Mannose-1-phosphate guanylyltransferase is the enzyme that makes GDP-mannose from mannose 1-phosphate and GTP. The site considered here is a surface where a short strand and its following loop lie between helices.

Target sequence: MQHAVIMAGGSGTRLWPLSRSARPKQLLDVVADGDAGAHSLLAEAFTRLQAVLPAERIWVCTAARYAAAVRAALPELRPDRLVLEPVARDTANAVGLAAALVADVDPDAELAVVSADHVIRPVERFAAALRTAYDVLAVRPTALVTLGVTPTSPATGFGYVQKGAPTEVAGAAEAASFREKPDRATAEAYLASGEYLWNSGMFVWRAATVLTALAEHLPESAAGLDRIVAAPAGPARDAVLAEVFPTLPKISVDYAVLEPAAAEPGRVVVVDLDVDWLDVGSWPALAHTLTTDPAGNATRGLTVLLDSSGNVVLSDDPEHLVALVGVRDSVVVHTADVTMVCPVTDAERVKQLLAAVEERSGPRFS

The binder is a helical miniprotein of 68 residues.

Starting sequence: SRKEAFLAEFLAAYEVFPRVFAKLKSEYENSGGLSPEKREENKEDYEDFADWFAVMLETNAEAWEALN

Here is the predicted structure of the unmutated complex.
Amino acid sequence: MQHAVIMAGGSGTRLWPLSRSARPKQLLDVVADGDAGAHSLLAEAFTRLQAVLPAERIWVCTAARYAAAVRAALPELRPDRLVLEPVARDTANAVGLAAALVADVDPDAELAVVSADHVIRPVERFAAALRTAYDVLAVRPTALVTLGVTPTSPATGFGYVQKGAPTEVAGAAEAASFREKPDRATAEAYLASGEYLWNSGMFVWRAATVLTALAEHLPESAAGLDRIVAAPAGPARDAVLAEVFPTLPKISVDYAVLEPAAAEPGRVVVVDLDVDWLDVGSWPALAHTLTTDPAGNATRGLTVLLDSSGNVVLSDDPEHLVALVGVRDSVVVHTADVTMVCPVTDAERVKQLLAAVEERSGPRFS
Amino acid sequence: SRKEAFLAEFLAAYEVFPRVFAKLKSEYENSGGLSPEKREENKEDYEDFADWFAVMLETNAEAWEALN
Repeated sequence: MQHAVIMAGGSGTRLWPLSRSARPKQLLDVVADGDAGAHSLLAEAFTRLQAVLPAERIWVCTAARYAAAVRAALPELRPDRLVLEPVARDTANAVGLAAALVADVDPDAELAVVSADHVIRPVERFAAALRTAYDVLAVRPTALVTLGVTPTSPATGFGYVQKGAPTEVAGAAEAASFREKPDRATAEAYLASGEYLWNSGMFVWRAATVLTALAEHLPESAAGLDRIVAAPAGPARDAVLAEVFPTLPKISVDYAVLEPAAAEPGRVVVVDLDVDWLDVGSWPALAHTLTTDPAGNATRGLTVLLDSSGNVVLSDDPEHLVALVGVRDSVVVHTADVTMVCPVTDAERVKQLLAAVEERSGPRFS
Repeated sequence: SRKEAFLAEFLAAYEVFPRVFAKLKSEYENSGGLSPEKREENKEDYEDFADWFAVMLETNAEAWEALN
């Protein structure tokens, strides 16, 4: 059967002070839906998958502190489809745990792994690409299928996938090469060539293929996951999970599985994902979800800007005015208890700022 | 009975959980000589585990109540 797991374990500290310890970025109501108001990235990801899958075959993997908020945001999510990690061990073990639990329910599962951090439009093109990816597994059961986005800029923050030989499935080609986060000159050459796609970080493979790959490249994790699912569901499995999962190595699925697979000719297939794709990981990235004025200011809330350009300005209080004069290329965020200002170019340093706030003031503003 | 089997499994799990929590908490409390990043990771581990344990207790209480 076809399944999907939404990876929703990130804290999103780069979106502090809008994101908080109890409310990660994927649960913020930051996605506008016309006049219907805002909804969360997680809710949008779940709804997007429902274009292809019934709710009972959609899983969510997250940290336990988010469980109540996830259940509230996703009323159609079955309780036994919520996968809770006891500790964070990066994406190889999170994906591995999800794959092991999916395979325990359905040994023949075809599993899409998607992010809670994306805005993807239009949904119909995403659904078509996802169906194409599942079709690839029908003819190439051991393939690792990635969704590749047509680049619109020489971005250096994404991985690139070079398209190679076409497959039996229209819209799917063998991946010829991978390059993680190239320099600007290389990214410009990739864009000009027309042969490269952004690696979206979404992939589709059989759950059994994931587990086999982990056994090859991360044998301690594979052995641990086998022990977990060998225990009966309930308290016995919880005990094994509690004992085993904290001992597993912290490593991304990209480094542990995708990079080795990319070195094997024909193992990785890329499906064209011809969509507007936004990976929401920072204040400048979030700005693309906001209303933009002719001077390039992205704003939400009650704002007045004079002689100001290239700013990201957000207030979550509709009765609080944020006014700027002569300000350029800055992030200004106002919440009930925090006002944060930084240059756009320093947006990556917001997580360091949060650490300094915690050191001086404890967890009050976290 | 189903409740007796559930209770036996839960009591066995109960012995594991305090040991894991104590180990993770001790790793954080003894992290004074580590980098700030590693101390934060150790803190997150024991805090995450405590949250997970609390959710596990609620889930098992619900499952117990569902057994007739």

At the centre of the site, target residues A64, L84, P86, V87, L241 and A242 offer nonpolar surface, with charged residues such as R65, R89, D238, E243 and K250 nearby. The binder's first helix lies along the target helix that carries P235, A239 and A242. Its second helix sets F49 and W52 against the centre and pairs acidic side chains with the target's basic ones.

All structures and effects on binding described here come from computation rather than measurement. Each variant is made from, and compared with, the reference, meaning the best design so far.

The first variant, A22E, replaces a first-helix alanine that has no stable contact with the target. The substitution is predicted to be harmless. Glutamate finds no partner either, which probably explains the lack of effect, and the starting design remains the reference.

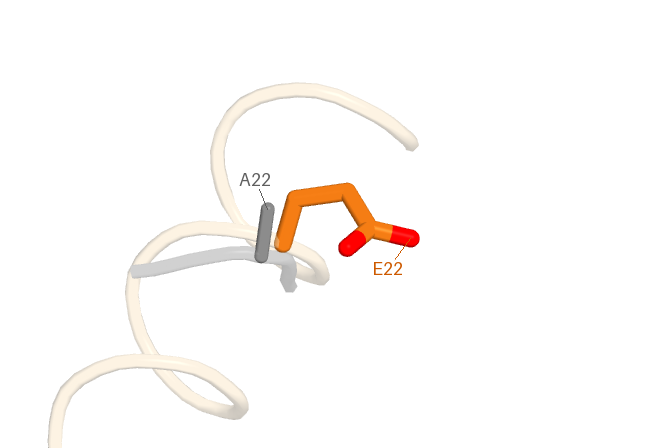
A22E is shown with the old side chain gray and the new one orange; target residues, blue in the close-ups, are too distant to appear here. The close-ups each come from a single predicted structure, whose polar contacts are dashed; the text goes by what most predictions agree on, which may be fewer bonds.

Next come F6L, F49M and M56N together. In the reference, F6 touches target P235, F49 lies against target P86 and A242, and M56 meets target D238. The combination is expected to reduce affinity. L6 only grazes its proline, and M49 keeps both neighbours but loses a backbone hydrogen bond to target P86, while N56 still reaches D238. Poorer packing without the aromatic rings is plausible, although no single substitution can be blamed.

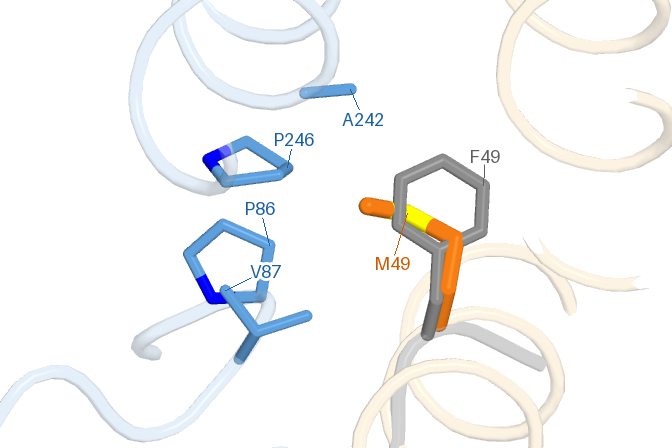
F49M is shown beside target P86, V87, A242 and P246.

Another variant combines V16L, D48Y and V55E. V16 rests on target A239, D48 forms a salt bridge with target R65, and V55 touches target A64. This set is predicted to be harmful. L16 extends to target E243, Y48 trades the salt bridge for contact with target A63, R65, V87 and A88, and E55 leaves A64 and pairs with target R71. The added contacts do not explain the decline, though placing a charge beside target L84 may carry a cost.

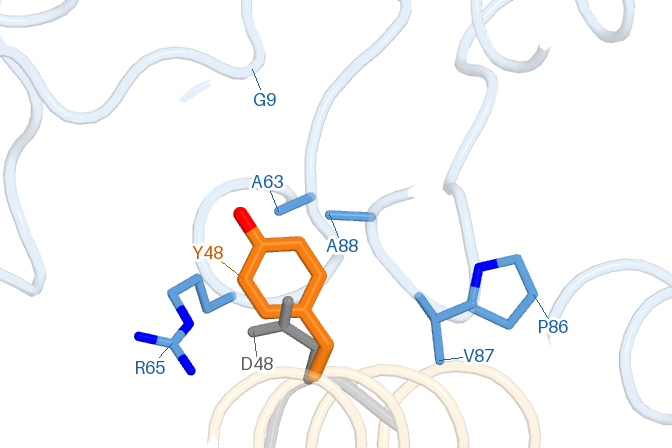
D48Y appears with target residues including A63, R65, V87 and A88.

Consider now F17W, D48A and W52Y. F17 covers target D238, A239 and A242, and D48 pairs with target R65. W52 spans the centre from target A64 to A242 and hydrogen bonds to the L84 backbone. Affinity is expected to stay about the same. W17 keeps the same partners, A48 gives up the salt bridge, and Y52 covers less of the site, while binder R19 gains a salt bridge to target E243. Gains and losses may be cancelling.

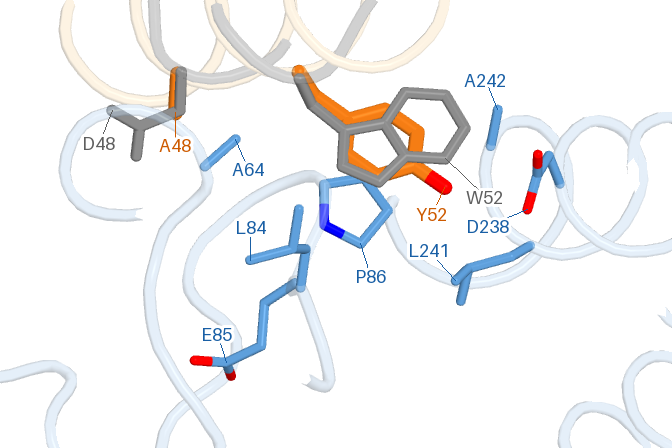
W52Y and D48A are drawn with target residues including A64, L84, P86 and A242.

E27A removes a first-helix charge that has no lasting partner on the target. The prediction is that this is harmless. A27 also stays out of the interface, and although binder A13 loses touch with target A239, that contact seems to matter little.

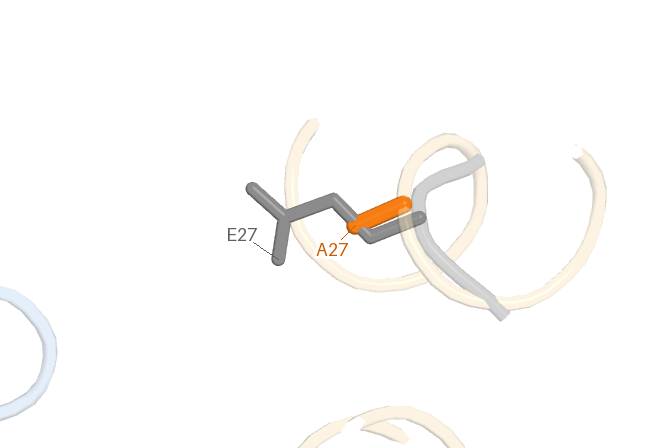
E27A is shown with no target residue near enough to draw.

E41D shortens the acidic side chain that pairs with target K250. Expected affinity is essentially unchanged. Aspartate makes the same salt bridge, so either length appears to serve at this position.

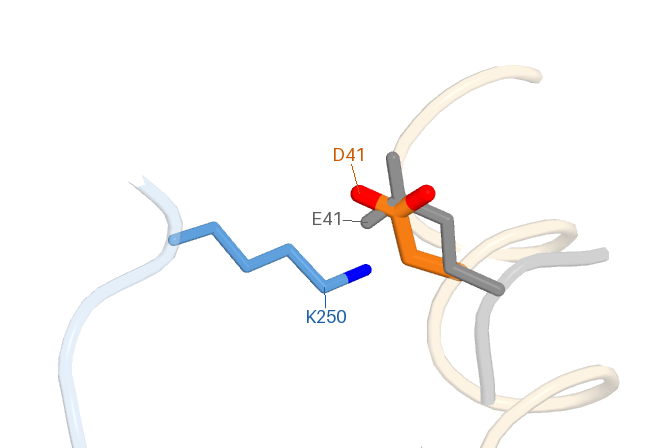
E41D is shown with target K250.

The substitutions E41Y, D48V and V55N alter the binder's partners for target K250, R65 and A64, respectively. Together they are predicted to be very harmful. The binder can no longer be placed reliably on the target, so its new contacts are unknown. Removing two acids that face basic residues while making a nonpolar contact polar may be too much at once.

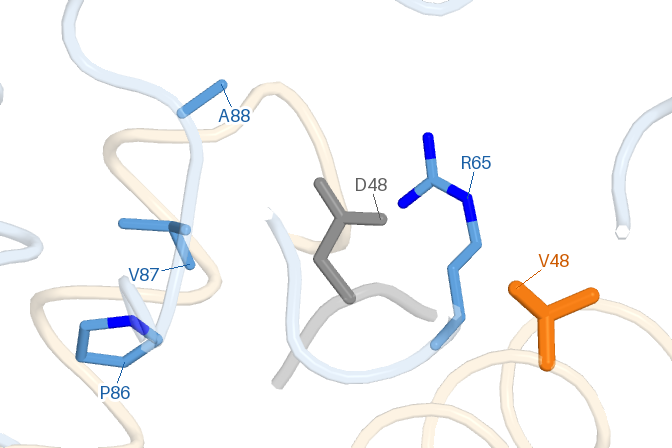
D48V, laid onto the reference pose, is shown with target R65, P86, V87 and A88.

A further variant carries D45W, V55I and M56H. D45 touches target V87 and forms a salt bridge with target R89, while V55 and M56 meet target A64 and D238. The set is expected to reduce affinity sharply. W45 reaches target K250 and the A88 backbone but gives up R89, I55 adds target L84, and H56 hydrogen bonds to target D238. Binder F10 and V16 also lose contacts. The missing charge pair and the bulk of tryptophan are reasonable suspects, though neither is isolated.

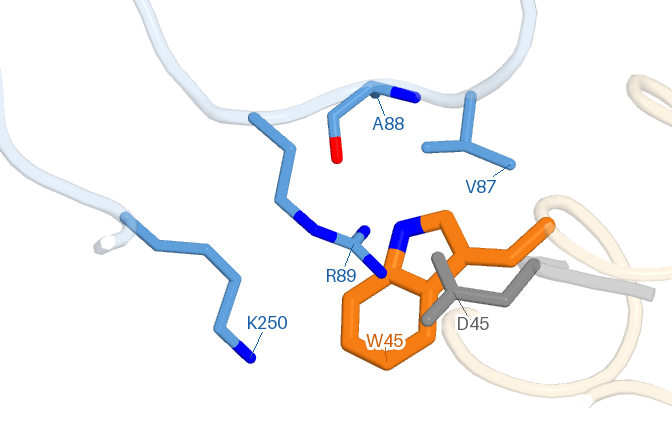
D45W appears among target V87, A88, R89 and K250.

D45S, D48E and F49V all fall on the second helix, where the aspartates pair with target R89 and R65 and the phenylalanine covers target P86 and A242. The predicted effect is harmful. S45 holds R89 by a hydrogen bond in place of a salt bridge, and E48 retains R65. V49 keeps the backbone hydrogen bond, but its side chain now meets only target V87. The losses at binder positions 45 and 49 look the likelier causes.

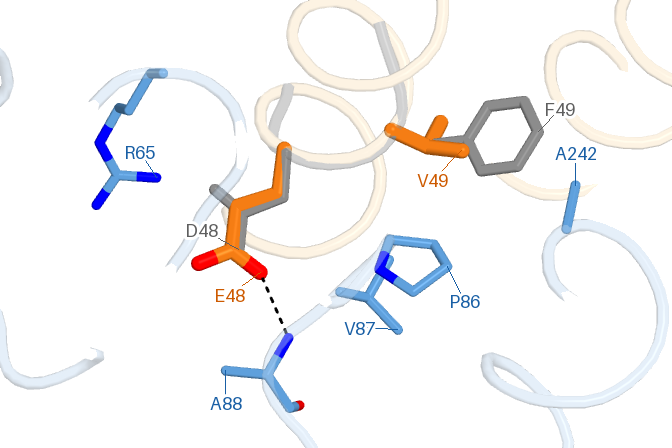
D48E and F49V are shown with target R65, P86, V87, A88 and A242.

D48E alone lengthens the acid that faces target R65. This is predicted to be harmless, with no clear gain. E48 preserves the salt bridge and adds a hydrogen bond to the backbone of target A88. That tolerance suggests that the preceding variant suffers from its other substitutions.

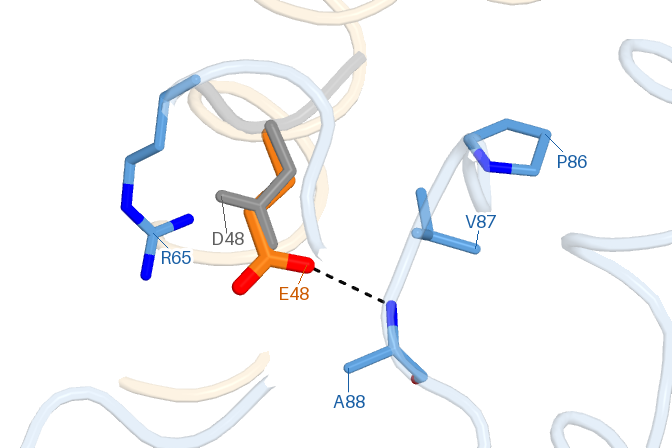
D48E is drawn beside target R65, P86, V87 and A88.

On the first helix, F6L, F10S and F17H replace three phenylalanines. F6 and F10 lean on target P235, and F17 lies over target D238, A239 and A242. A large reduction in affinity is expected. L6 and S10 make no sustained contact, H17 retains only target A242, and binder E9 and A13 also come away from P235. The rings probably act as a group to seat this helix, and they may support the binder's own fold too.

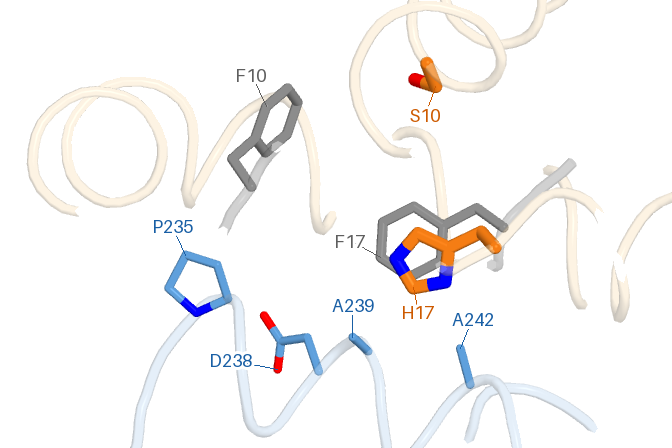
F17H and F10S appear with target P235, D238, A239 and A242.

W52Y now appears by itself. The tryptophan contacts target A64, L84, E85 and P86 on one side and D238, L241 and A242 on the other. The substitution is expected to enhance affinity, and this variant becomes the reference. Y52 keeps only the first group and loses the hydrogen bond to L84, but binder Y14 now touches target P235 and hydrogen bonds to target D238. The smaller ring may let the first helix settle differently, making up for its own reduced reach.

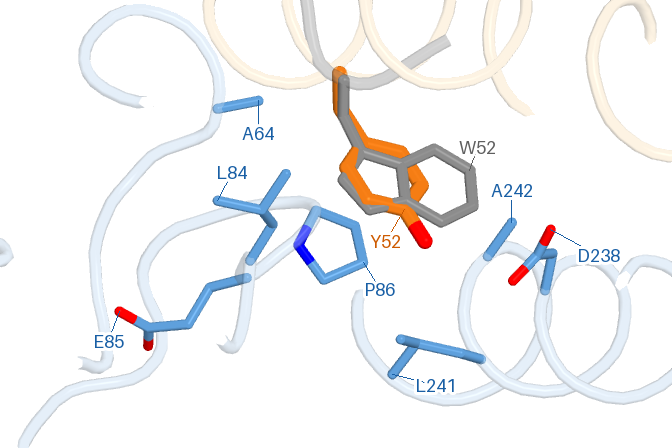
W52Y is shown among target A64, L84, E85, P86, D238, L241 and A242.

With Y52 carried forward, F49V replaces a ring that now lies against target P86, V87 and A242. It is predicted to be harmful. V49 makes a backbone hydrogen bond to target P86 but none of that packing, and binder Y14 loses its target contacts. Because this substitution stands alone, it supports the inference that position 49 needs enough bulk to bridge the target's loop and helix.

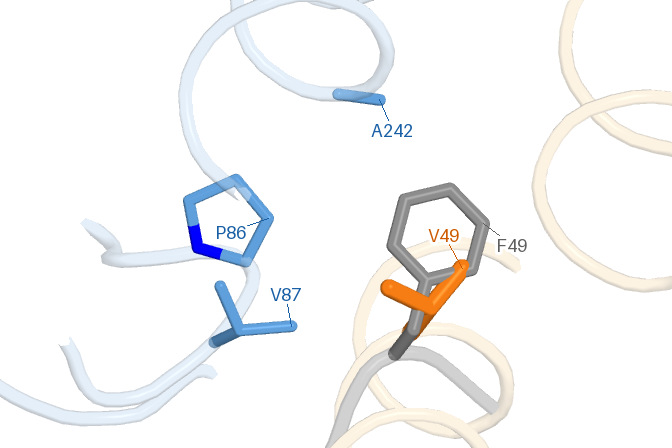
F49V is drawn with target P86, V87 and A242.

The next variant joins F10I, V16P and D51S. In the reference, F10 only brushes target P235, V16 meets target A239 and E243, and D51 lies against target R65. These substitutions are expected to reduce affinity. All three new residues keep those partners, so their contacts explain little, although binder A13 leaves target P235. Proline lacks the backbone hydrogen that a helix uses for bonding and may distort the first helix.

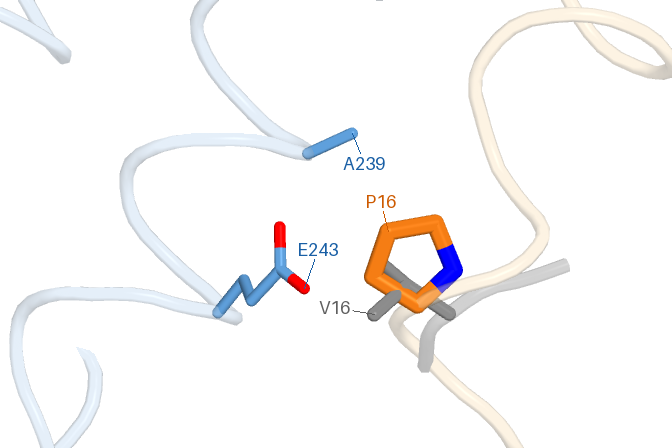
V16P appears beside target A239 and E243.

W64Y exchanges an aromatic residue near the binder's C-terminus that makes no regular contact with the target. It is predicted to be harmless. Y64 likewise stays clear of the interface, presumably the reason that little changes, and the reference keeps its tryptophan.

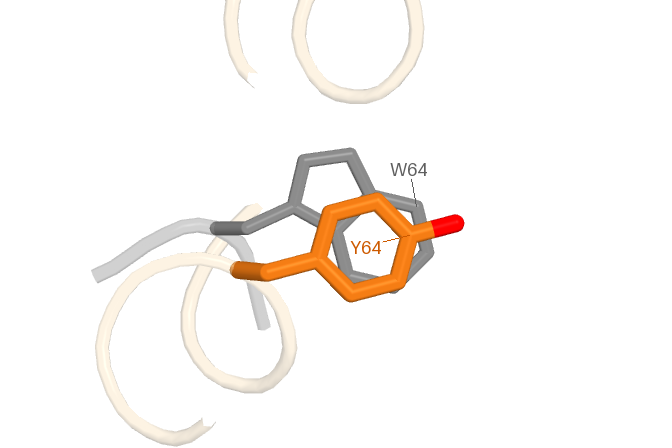
W64Y is shown without target residues, none being close enough to draw.

Y52V puts a small branched side chain where tyrosine touches target A64, L84, E85 and P86. This is expected to reduce affinity greatly. V52 reaches only P86, and binder Y14 loses both its contact with target P235 and its hydrogen bond to target D238. Valine is probably too short to cover the central surface that tyrosine and tryptophan can each occupy.

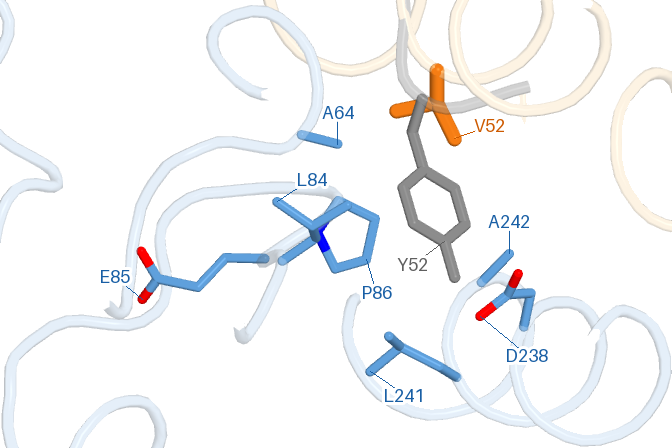
Y52V is drawn with target residues including A64, L84, E85 and P86.

Take P18T, Y52W and W64Y together. Binder P18 and W64 have no persistent target contacts, while Y52 sits against target A64, L84, E85 and P86. The combination is predicted to be helpful and becomes the reference. W52 regains target D238, L241 and A242 and the hydrogen bond to the L84 backbone, binder Y14 withdraws, and T18 and Y64 remain off the target. Contacts alone do not explain the gain, since tyrosine is favoured at position 52 in the starting background. Removing a proline may regularize the first helix next to F17, but P18T is never tested alone.

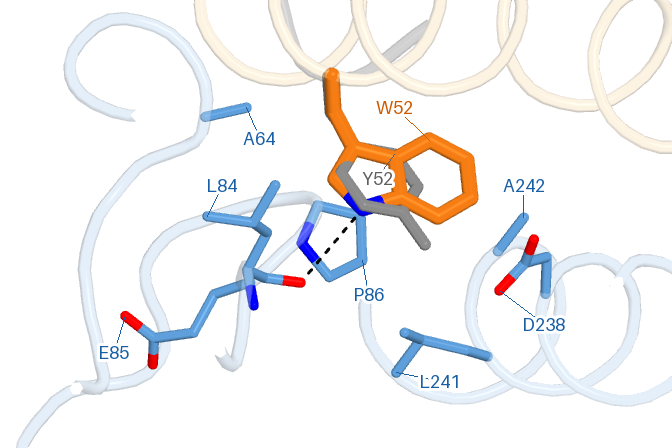
Y52W is shown among target A64, L84, E85, P86, D238, L241 and A242.

This last variant is the best design overall. With position 52 back to tryptophan, it differs from the start only by P18T and W64Y. Neither residue contacts the target, yet the pair is expected to enhance affinity greatly over the starting design, and the interface is modelled with confidence.

Final sequence: SRKEAFLAEFLAAYEVFTRVFAKLKSEYENSGGLSPEKREENKEDYEDFADWFAVMLETNAEAYEALN

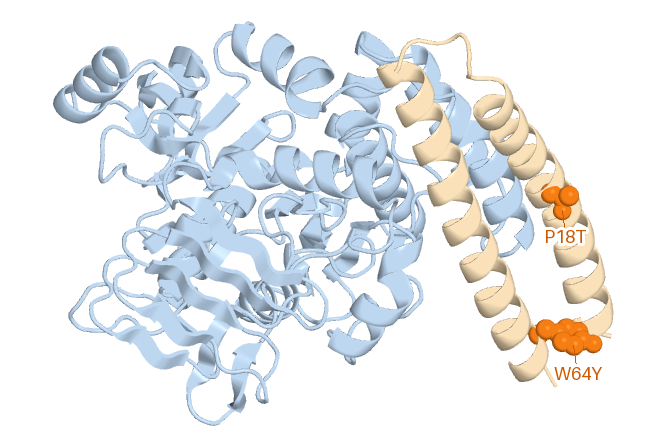
The whole final complex has the target in pale blue and the binder in pale orange, with orange spheres marking the side chains changed by P18T and W64Y.

For this target, the predictions favour a binder with large aromatic side chains at the centre of the interface. Position 52 takes tryptophan or tyrosine against target A64, L84 and P86, and position 49 takes phenylalanine across target P86, V87 and A242. On evidence from combined substitutions, they also favour keeping F6, F10 and F17 along the target helix from P235 to A242, nonpolar V55 and M56, and an acid at position 45 facing target R89. Aspartate and glutamate serve about equally at binder positions 41 and 48.

The predictions argue against shrinking position 49 or 52 to valine, stripping the first helix of its phenylalanines, or replacing several acidic and nonpolar contact residues at once. More tentatively, they favour a first helix free of proline at positions 16 and 18, where a regular backbone may hold the contacting side chains in place.